# Side-chain replacements in a nanobody against a nuclear transport factor 2 family protein

Target, a nuclear transport factor 2 family protein: MTKAEAYVDAWRLGYKGDFFLVDQIYHVDYKSFDYRTGIEANLEDDKVITSTLNAVMTIGHFQIIYESEEFLCIECFVKRNYTEISGSEPDYAVRITAVHYQDGKIIAQKTSTNPLDFDPSEYFEWNWEDYE

Starting nanobody: QVQLVESGGGSVQAGGSLRLSCAASGSLFILESMGWYRQAPGKQRELVAAISDDGSTNYADFVKGRFTISRDNAKNTVYLQMNSLKPEDTAVYYCKAEVIFHEGWGPPYDYWGQGTQVTVSS

The two are predicted to dock like this:
């Protein structure tokens, strides 16, 4: 299993509220940093954030930009479905995440998310249902 | 989570003053914009005043010159100083905040307070 596969498998469950795999891949000293807000957070904070939004996140197709023993850079397509608005259209985005490893565990990560005005599954010919 | 708590509402005679406060509590967010809206019975909720994180303000035409909005970024708190109050200012006043969460994306999320009653007697 690649680092990218382990990361995506963990967060596909994490976005559904199941953090069993998330808890296995992170270093105890892990910190995240968000350039948009300037906030540094820990893993428990990251878990709280997934439950704060009234939406269900799905990770679709992904690509490995770069992977080594100590580093992963991954590009993911994400879809957000709002749970409070029946019949609403989903939001789409592309997410690039840079991940640093220490002792085989994630110790730092930084994420950039860019909204898309189109459904990437149609452009790249895959189905969200395969990843749900 | 983010909670908005309004205070400072109440009853006052025409020509009087009130100062509204709204504090945002919680963690893992910043506030892009804060502001005040009001709603009288049977009417649509309408903007009163808003203030951005850089201090830029926006006032509805009906309140310019009488009301002043300000914010204290260290306390995540917005204030509305309401002077020369008129009976037509009677409404429930709602605090609104535009919230950006840690690792969030897209437009800010809108949060609303519970509202505070302002009553101006003639």
């Amino acid at each position: 299993m690649t680092k990218a596969e382990a990361y995506v498998d963990a967060w596909r469950l994490g976005y559904k509220g199941d953090f069993f795999l998330v808890d296995q891949i992170y270093h105890v000293d892990y910190k995240s940093f968000d350039y948009r807000t300037g906030i540094e957070a820990n893993l428990e904070d990251d878990k709280v954030i997934t439950s704060t939004l009234n939406a269900v996140m799905t990770i679709g197709h992904f690509q490995i930009i770069y992977e080594s023993e100590e580093f992963l850079c991954i590009e993911c397509f994400v879809k957000r479905n709002y749970t409070e608005i029946s019949g609403s259209e989903p939001d789409y985005a592309v997410r690039i995440t840079a991940v640093h490893y220490q002792d085989g565990k994630i110790i730092a990560q930084k994420t950039s998310t860019n909204p898309l005005d189109f459904d990437p599954s149609e452009y790249f010919e895959w189905n969200w249902e395969d990843y749900e | 989570q983010v909670q908005l708590v309004e205070s400072g509402g109440g009853s006052v005679q025409a020509g009087g003053s009130l100062r509204l406060s709204c504090a945002a509590s919680g963690s893992l967010f910043i506030l892009e914009s804060m502001g005040w809206y009001r709603q009288a019975p049977g009417k649509q909720r309408e903007l009163v005043a808003a203030i951005s994180d850089d201090g830029s303000t926006n006032y509805a035409d009906f309140v310019k010159g009488r009301f002043t909005i300000s914010r204290d970024n260290a306390k995540n708190t917005v204030y509305l100083q309401m002077n020369s109050l008129k009976p037509e200012d009677t409404a429930v006043y709602y605090c609104k905040a535009e919230v950006i969460f840690h690792e969030g994306w897209g437009p800010p999320y809108d949060y609303w307070g519970q509202g505070t009653q302002v009553t101006v007697s003639s």

The target site combines a helical face (D45, D46, I49, T52, L53), strands (including S32, D34, I39, V78, R80, D91, A93, R95, T111 and T113) and a loop bearing R36 and T37. The nanobody reaches it mainly through CDR3, assisted by CDR1. Numbering is sequential along each chain and follows no antibody scheme. All structures and binding outcomes described here are computed, and none is measured.

## L28V

L28V ranks worse than the starting design in the prediction. In CDR1, the binder's leucine lies against target D45 and I49, and valine touches the same residues. The contacts do not explain the difference, although a shorter, β-branched side chain may fit this helix less closely. L28 is kept.

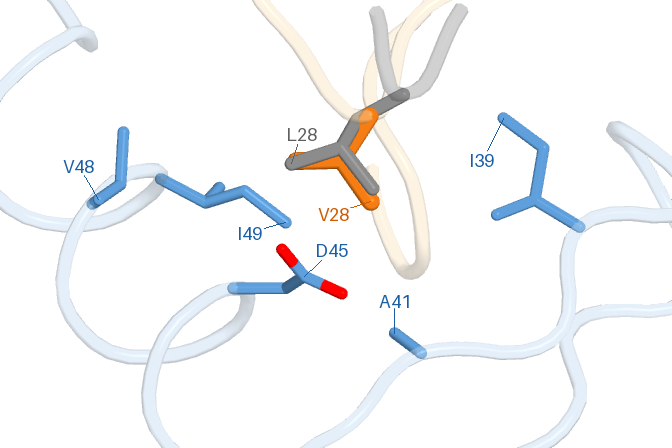
L28V near target D45, V48 and I49, with the old side chain in gray, the new one in orange and target residues in blue. Here and below, any dashes link polar atoms that lie close in one sampled model; only those that persist from model to model count as bonds in the text.

## E103L

E103L is predicted to be beneficial. The CDR3 glutamate hydrogen-bonds to target S32 but sits close to the like-charged D46. Leucine gives up that bond, packs against target D34 and T111, and forms a backbone hydrogen bond to R95. Nearby, binder W105 gains a hydrogen bond to target D91, while binder H102 loses one to the I39 backbone. Relief of charge repulsion, together with better packing, plausibly accounts for the gain. This variant becomes the best design so far.

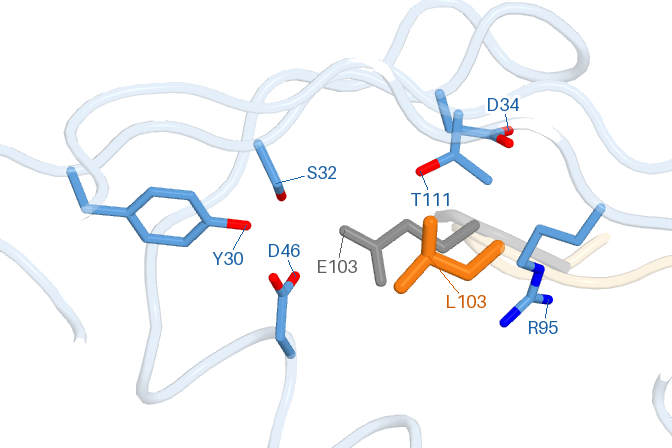
E103L among target S32, D34, D46, R95 and T111.

## Y109F

Y109F is predicted to be neutral. The CDR3 tyrosine rests on target L53 and Y82 and hydrogen-bonds to Y82. Phenylalanine preserves the packing without the bond, suggesting that the hydroxyl adds little. The replacement is not adopted here.

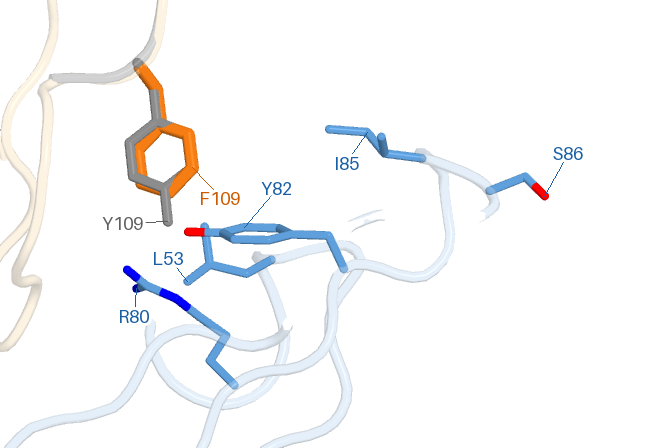
Y109F beside target L53, R80 and Y82.

## W105Y/G106W/Y109F

W105Y/G106W/Y109F comes out far behind in the prediction, and the variant cannot be placed reliably on the target. In the best design so far, binder W105 covers a broad patch including target M57, V78, R80 and A93, and binder G106 bonds to target R36 through its backbone. Tryptophan in place of glycine could crowd the loop or restrict its conformation, but that effect cannot be separated from the other replacements. The set is discarded.

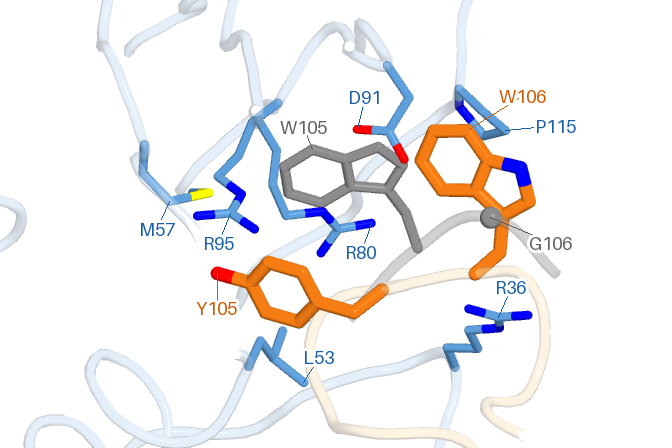
W105Y and G106W laid onto the earlier design's pose, near target R36, M57, R80 and D91.

## L28M/W105L

The calculation disfavors L28M/W105L, and the pose shifts. Methionine at binder position 28 retains target D45 and I49, leaves V48 and reaches I39 and A41. Leucine at 105 keeps only M57 of the tryptophan's partners and meets target Y15 and L53 instead, losing the hydrogen bonds to R80 and D91. Displacement from the strands may be the cost, though neither replacement is isolated. Neither is kept.

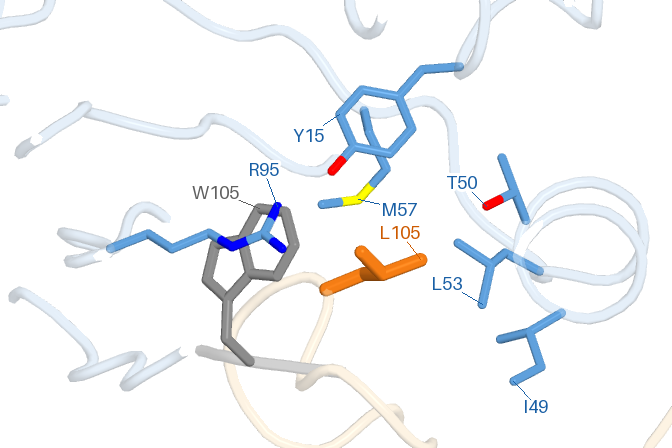
W105L near target Y15, L53 and M57, with the old binder laid onto the new pose.

## G104V

G104V ranks about level with the best design so far. Valine preserves this CDR3 position's backbone hydrogen bond to target R36 and adds packing against L53. There is evidently room for a small side chain, but the extra nonpolar contact brings no clear predicted benefit, and G104 stays.

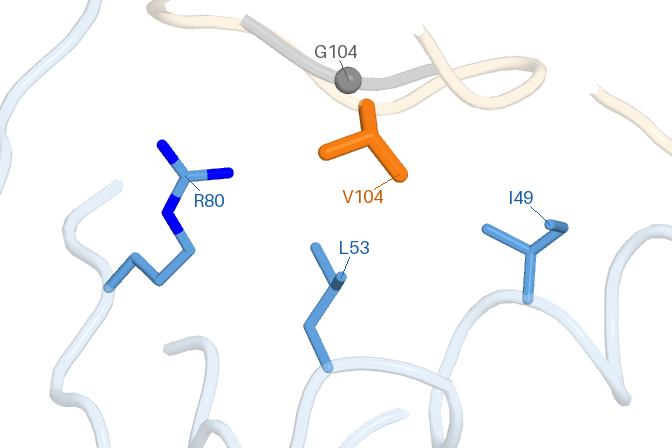
G104V near target I49, L53 and R80.

## L103S

L103S is a much poorer predicted binder. Serine keeps the backbone hydrogen bond to target R95 but loses leucine's packing on D34 and T111. The binder's hydrogen bonds from H102 to target D46 and from G104 to target R36 also disappear. Leucine therefore seems to do more than remove a charge, probably filling space and steadying its neighbors. It is retained.

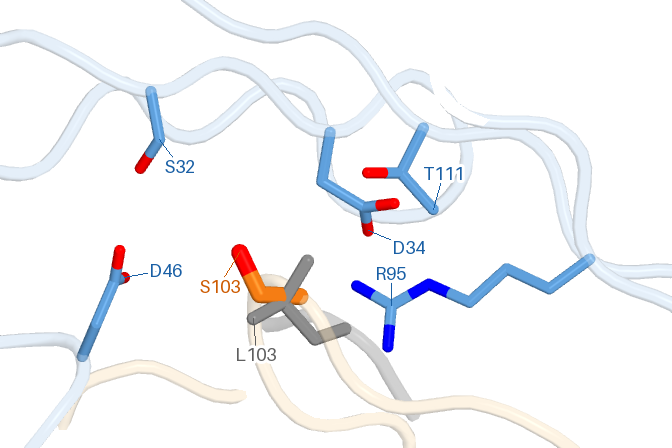
L103S among target D34, D46, R95 and T111.

## F101A

F101A is predicted to be strongly deleterious. The CDR3 phenylalanine lies across target I49, T52 and L53, whereas alanine only grazes T37. The ring likely shields this largely nonpolar helical patch from water, which a methyl group cannot do. F101 stays.

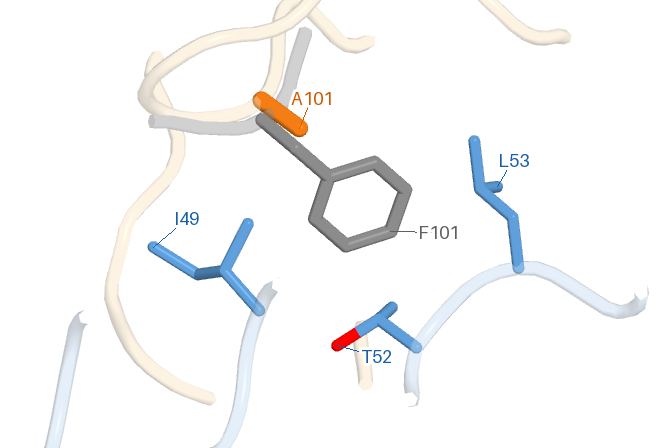
F101A facing target I49, T52 and L53.

## I30L/L103M

I30L/L103M ranks far worse in the calculation. In CDR1, leucine retains target T37 but loses isoleucine's contact with I39. Methionine at binder position 103 keeps target T111 and the backbone bond to R95 but no longer packs on D34. Binder F101 also leaves target I49, and binder G104 loses its bond to target R36. Both replacements conserve hydrophobicity, so shape appears to matter, though their shares are unknown. Both are dropped.

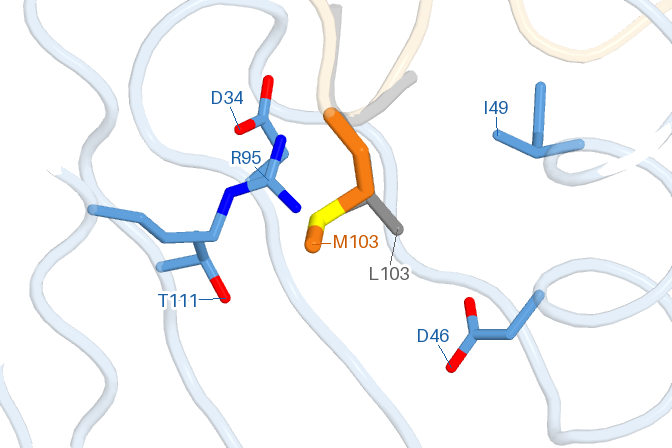
L103M near target D34, R95 and T111.

## I30E/I100F

I30E/I100F comes out behind in the prediction. The binder's two isoleucines flank the target loop, I30 touching T37 and I39 and I100 touching R36 and T37. Glutamate keeps only T37 and forms no salt bridge with R36, while phenylalanine keeps only R36. Thinner packing on this loop is a plausible cause, and the pair is not carried forward.

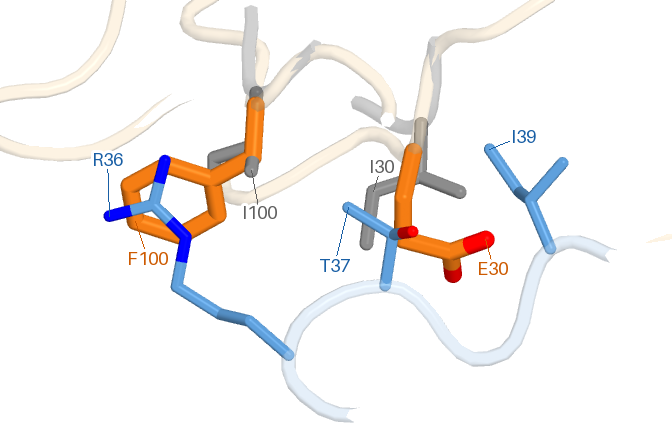
I30E and I100F beside target R36, T37 and I39.

## F29W/I30Y

F29W/I30Y is heavily disfavored by the calculation and yields no dependable binding pose. Beforehand, binder F29 only brushes target I39, and binder I30 packs on T37 and I39. Enlarging two adjacent residues may crowd this edge of the site or distort CDR1, but there are no reliable new contacts to judge from. The best design so far stands.

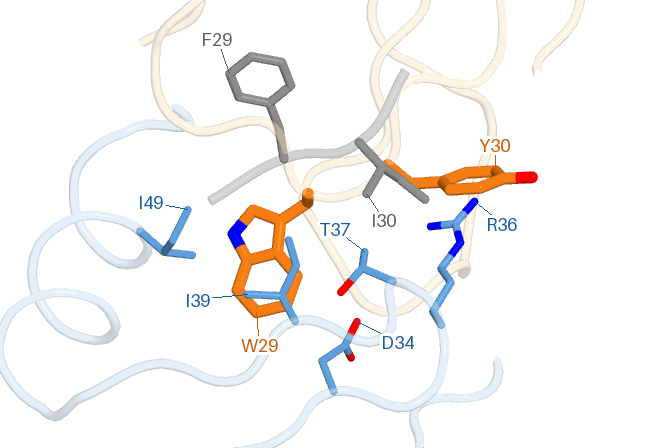
F29W and I30Y laid onto the earlier design's pose, near target R36, T37 and I39.

## F101N

With F101N, predicted binding is far poorer, and no trustworthy pose emerges. Asparagine puts a small polar amide where the binder's ring covers target I49, T52 and L53. Together with the alanine variant, this suggests a need for substantial nonpolar surface at position 101. Phenylalanine is again retained.

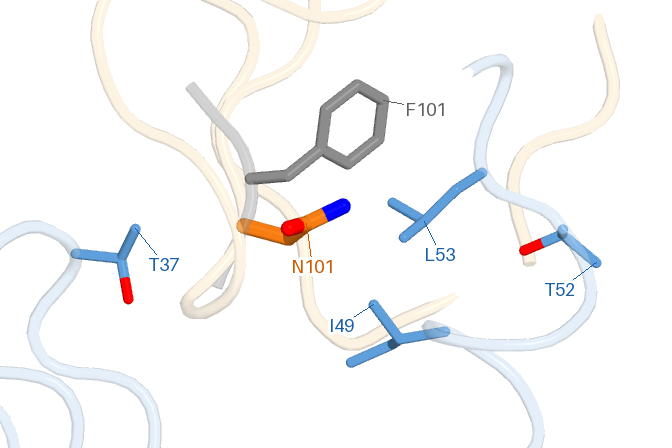
F101N near target I49, T52 and L53.

## H102Y/G104S/Y109F

H102Y/G104S/Y109F is a better predicted binder. Tyrosine at binder position 102 preserves histidine's hydrogen bonds to target S32 and D46 and its packing on D34, I39, A41 and I49, and also packs against D46. Its ring and hydroxyl suit this mix of nonpolar and polar partners. Serine at 104 adds a side-chain hydrogen bond to target R36 alongside the backbone one, and binder L103 gains a backbone bond to target D34.

On the other side of the balance, binder F109 makes no persistent target contact, and binder F101 loses target T52 and L53. Since Y109F alone is predicted to be neutral, the gain more likely comes from positions 102 and 104, in unknown proportions. All three replacements are carried forward.

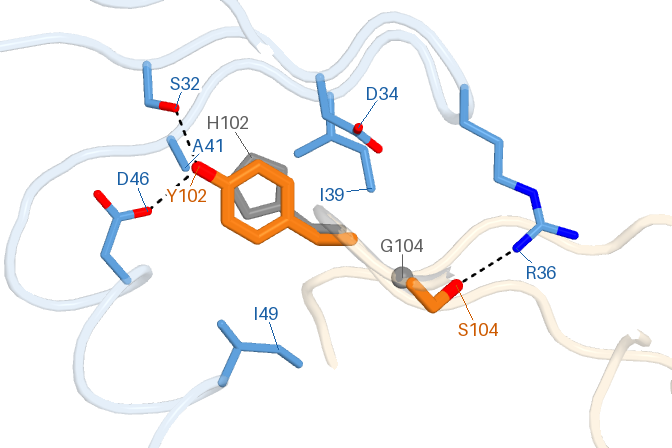
H102Y and G104S with target S32, D34, R36, I39 and D46.

## I30V/W105V

I30V/W105V comes out ahead in the prediction. Valine at binder position 30 maintains the contacts with target T37 and I39. Valine at 105 retains target M57, V78, A93, T113 and the backbone bond to R80, while giving up tryptophan's packing on R80, D91, Y92 and P115 and its hydrogen bond to D91. Meanwhile, binder I100 regains target T37, and binder F101 and S104 pack on target L53. A compact residue may let CDR3 settle more closely, although neither replacement can be credited alone. Both enter the best design so far.

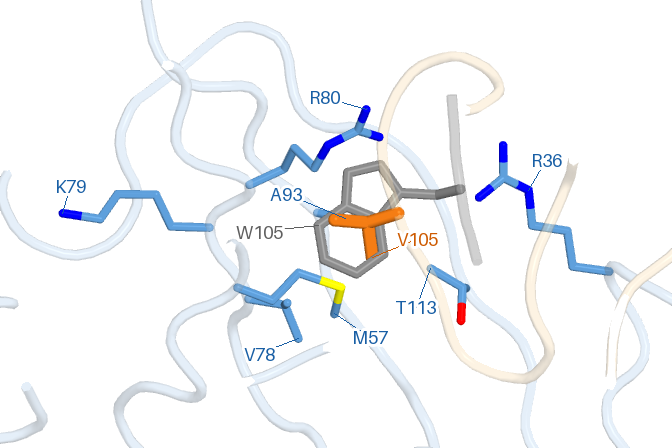
W105V among target M57, V78, R80, A93 and T113.

## I100W/F101V/L103R

I100W/F101V/L103R is predicted to be deleterious. Tryptophan at binder position 100 keeps target R36 but loses T37, and valine at 101 keeps I49 but loses L53. Arginine at 103 forms a salt bridge with target D46, hydrogen-bonds to S32 and touches I49, at the expense of leucine's contacts with D34 and T111. The new charge pair apparently does not offset the combined losses, and arginine's own effect is unresolved. The set is not adopted.

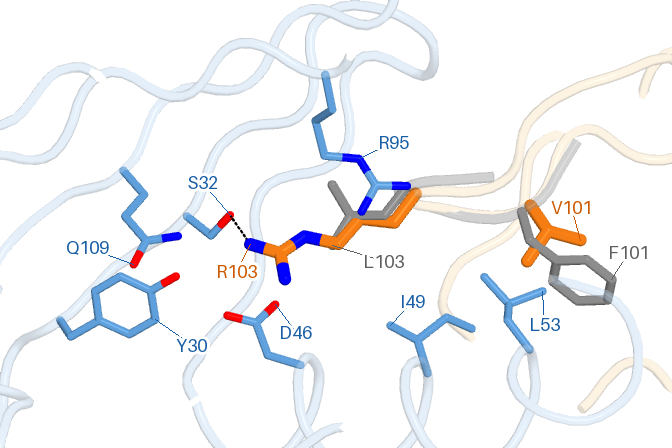
L103R and F101V near target S32, D46, I49, L53 and R95.

## L103Y

L103Y is a poorer predicted binder. Tyrosine still packs on target D34 and T111 and adds packing on R95, but of leucine's backbone bonds to D34 and R95, only the latter survives. Binder I100, Y102 and P107 lose packing on target T37, D46 and Y82, respectively. The larger ring may push the surrounding loop out of position, and L103 stays.

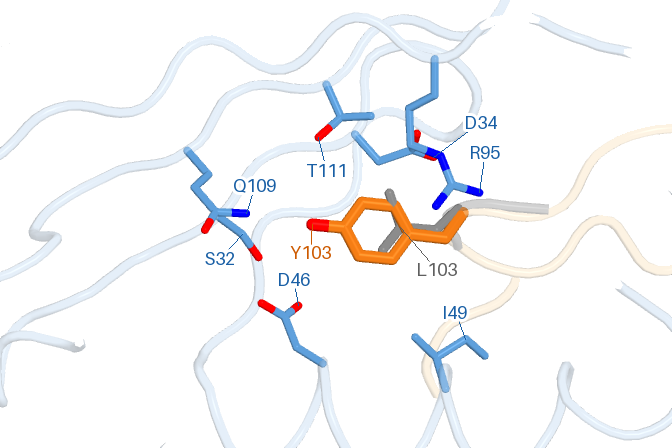
L103Y among target D34, D46, R95 and T111.

## V105Y

V105Y ranks worse in the calculation. Tyrosine keeps valine's contacts, extends to target K79, R80 and D91, and hydrogen-bonds to the backbone of R80 and D91. However, binder I100 loses target T37 and binder F109 loses target L53. The local contacts do not explain the result, but an aromatic ring here may compromise the fit elsewhere in CDR3. V105 is retained.

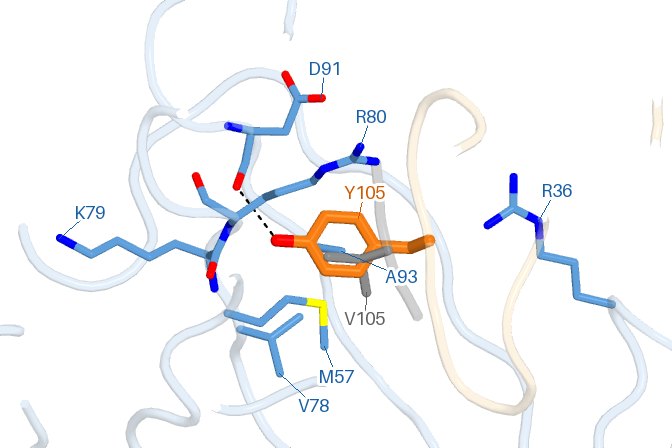
V105Y near target M57, V78, R80, D91 and A93.

## The final design and what the target favors

The best design overall carries I30V/H102Y/E103L/G104S/W105V/Y109F. It ranks far better than the starting nanobody in predicted binding, and its interface is modelled with confidence.

Final nanobody: QVQLVESGGGSVQAGGSLRLSCAASGSLFVLESMGWYRQAPGKQRELVAAISDDGSTNYADFVKGRFTISRDNAKNTVYLQMNSLKPEDTAVYYCKAEVIFYLSVGPPFDYWGQGTQVTVSS

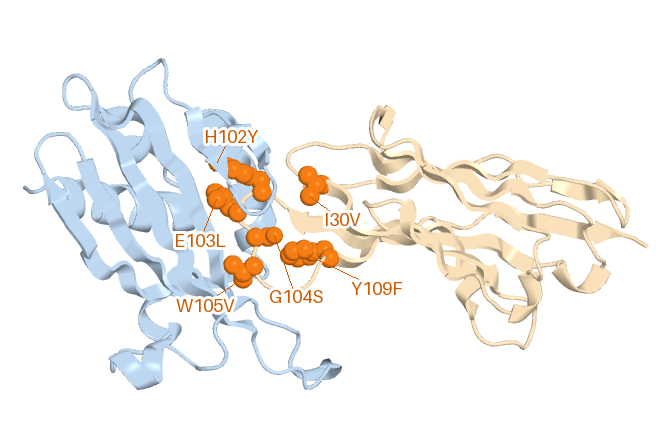
The final complex, with the target in pale blue, the binder in pale orange and side chains that differ from the start as orange spheres.

The predictions favor an interface carried by binder positions 101 to 105. Position 101 calls for a large nonpolar side chain, such as phenylalanine, over target I49 and L53. Position 103 does best with leucine against target D34 and T111. The favored combinations also place a hydrogen-bonding tyrosine at 102 toward target S32 and D46, a serine at 104 beside target R36, and a compact valine at 105 among target M57, V78, A93 and T113.

Around this core, the calculations favor keeping binder L28 on the target helix and β-branched aliphatic residues at 30 and 100 against the loop bearing target T37. Binder position 109 accepts tyrosine or phenylalanine.

The predictions argue against small or polar residues at binder position 101, glutamate, serine or tyrosine at 103, and tyrosine at 105. Combinations that put bulky aromatics at 29 and 30, or at 106, also fare badly. Across this site, a close fit of the whole CDR3 loop appears to matter more than extra contacts from any one side chain.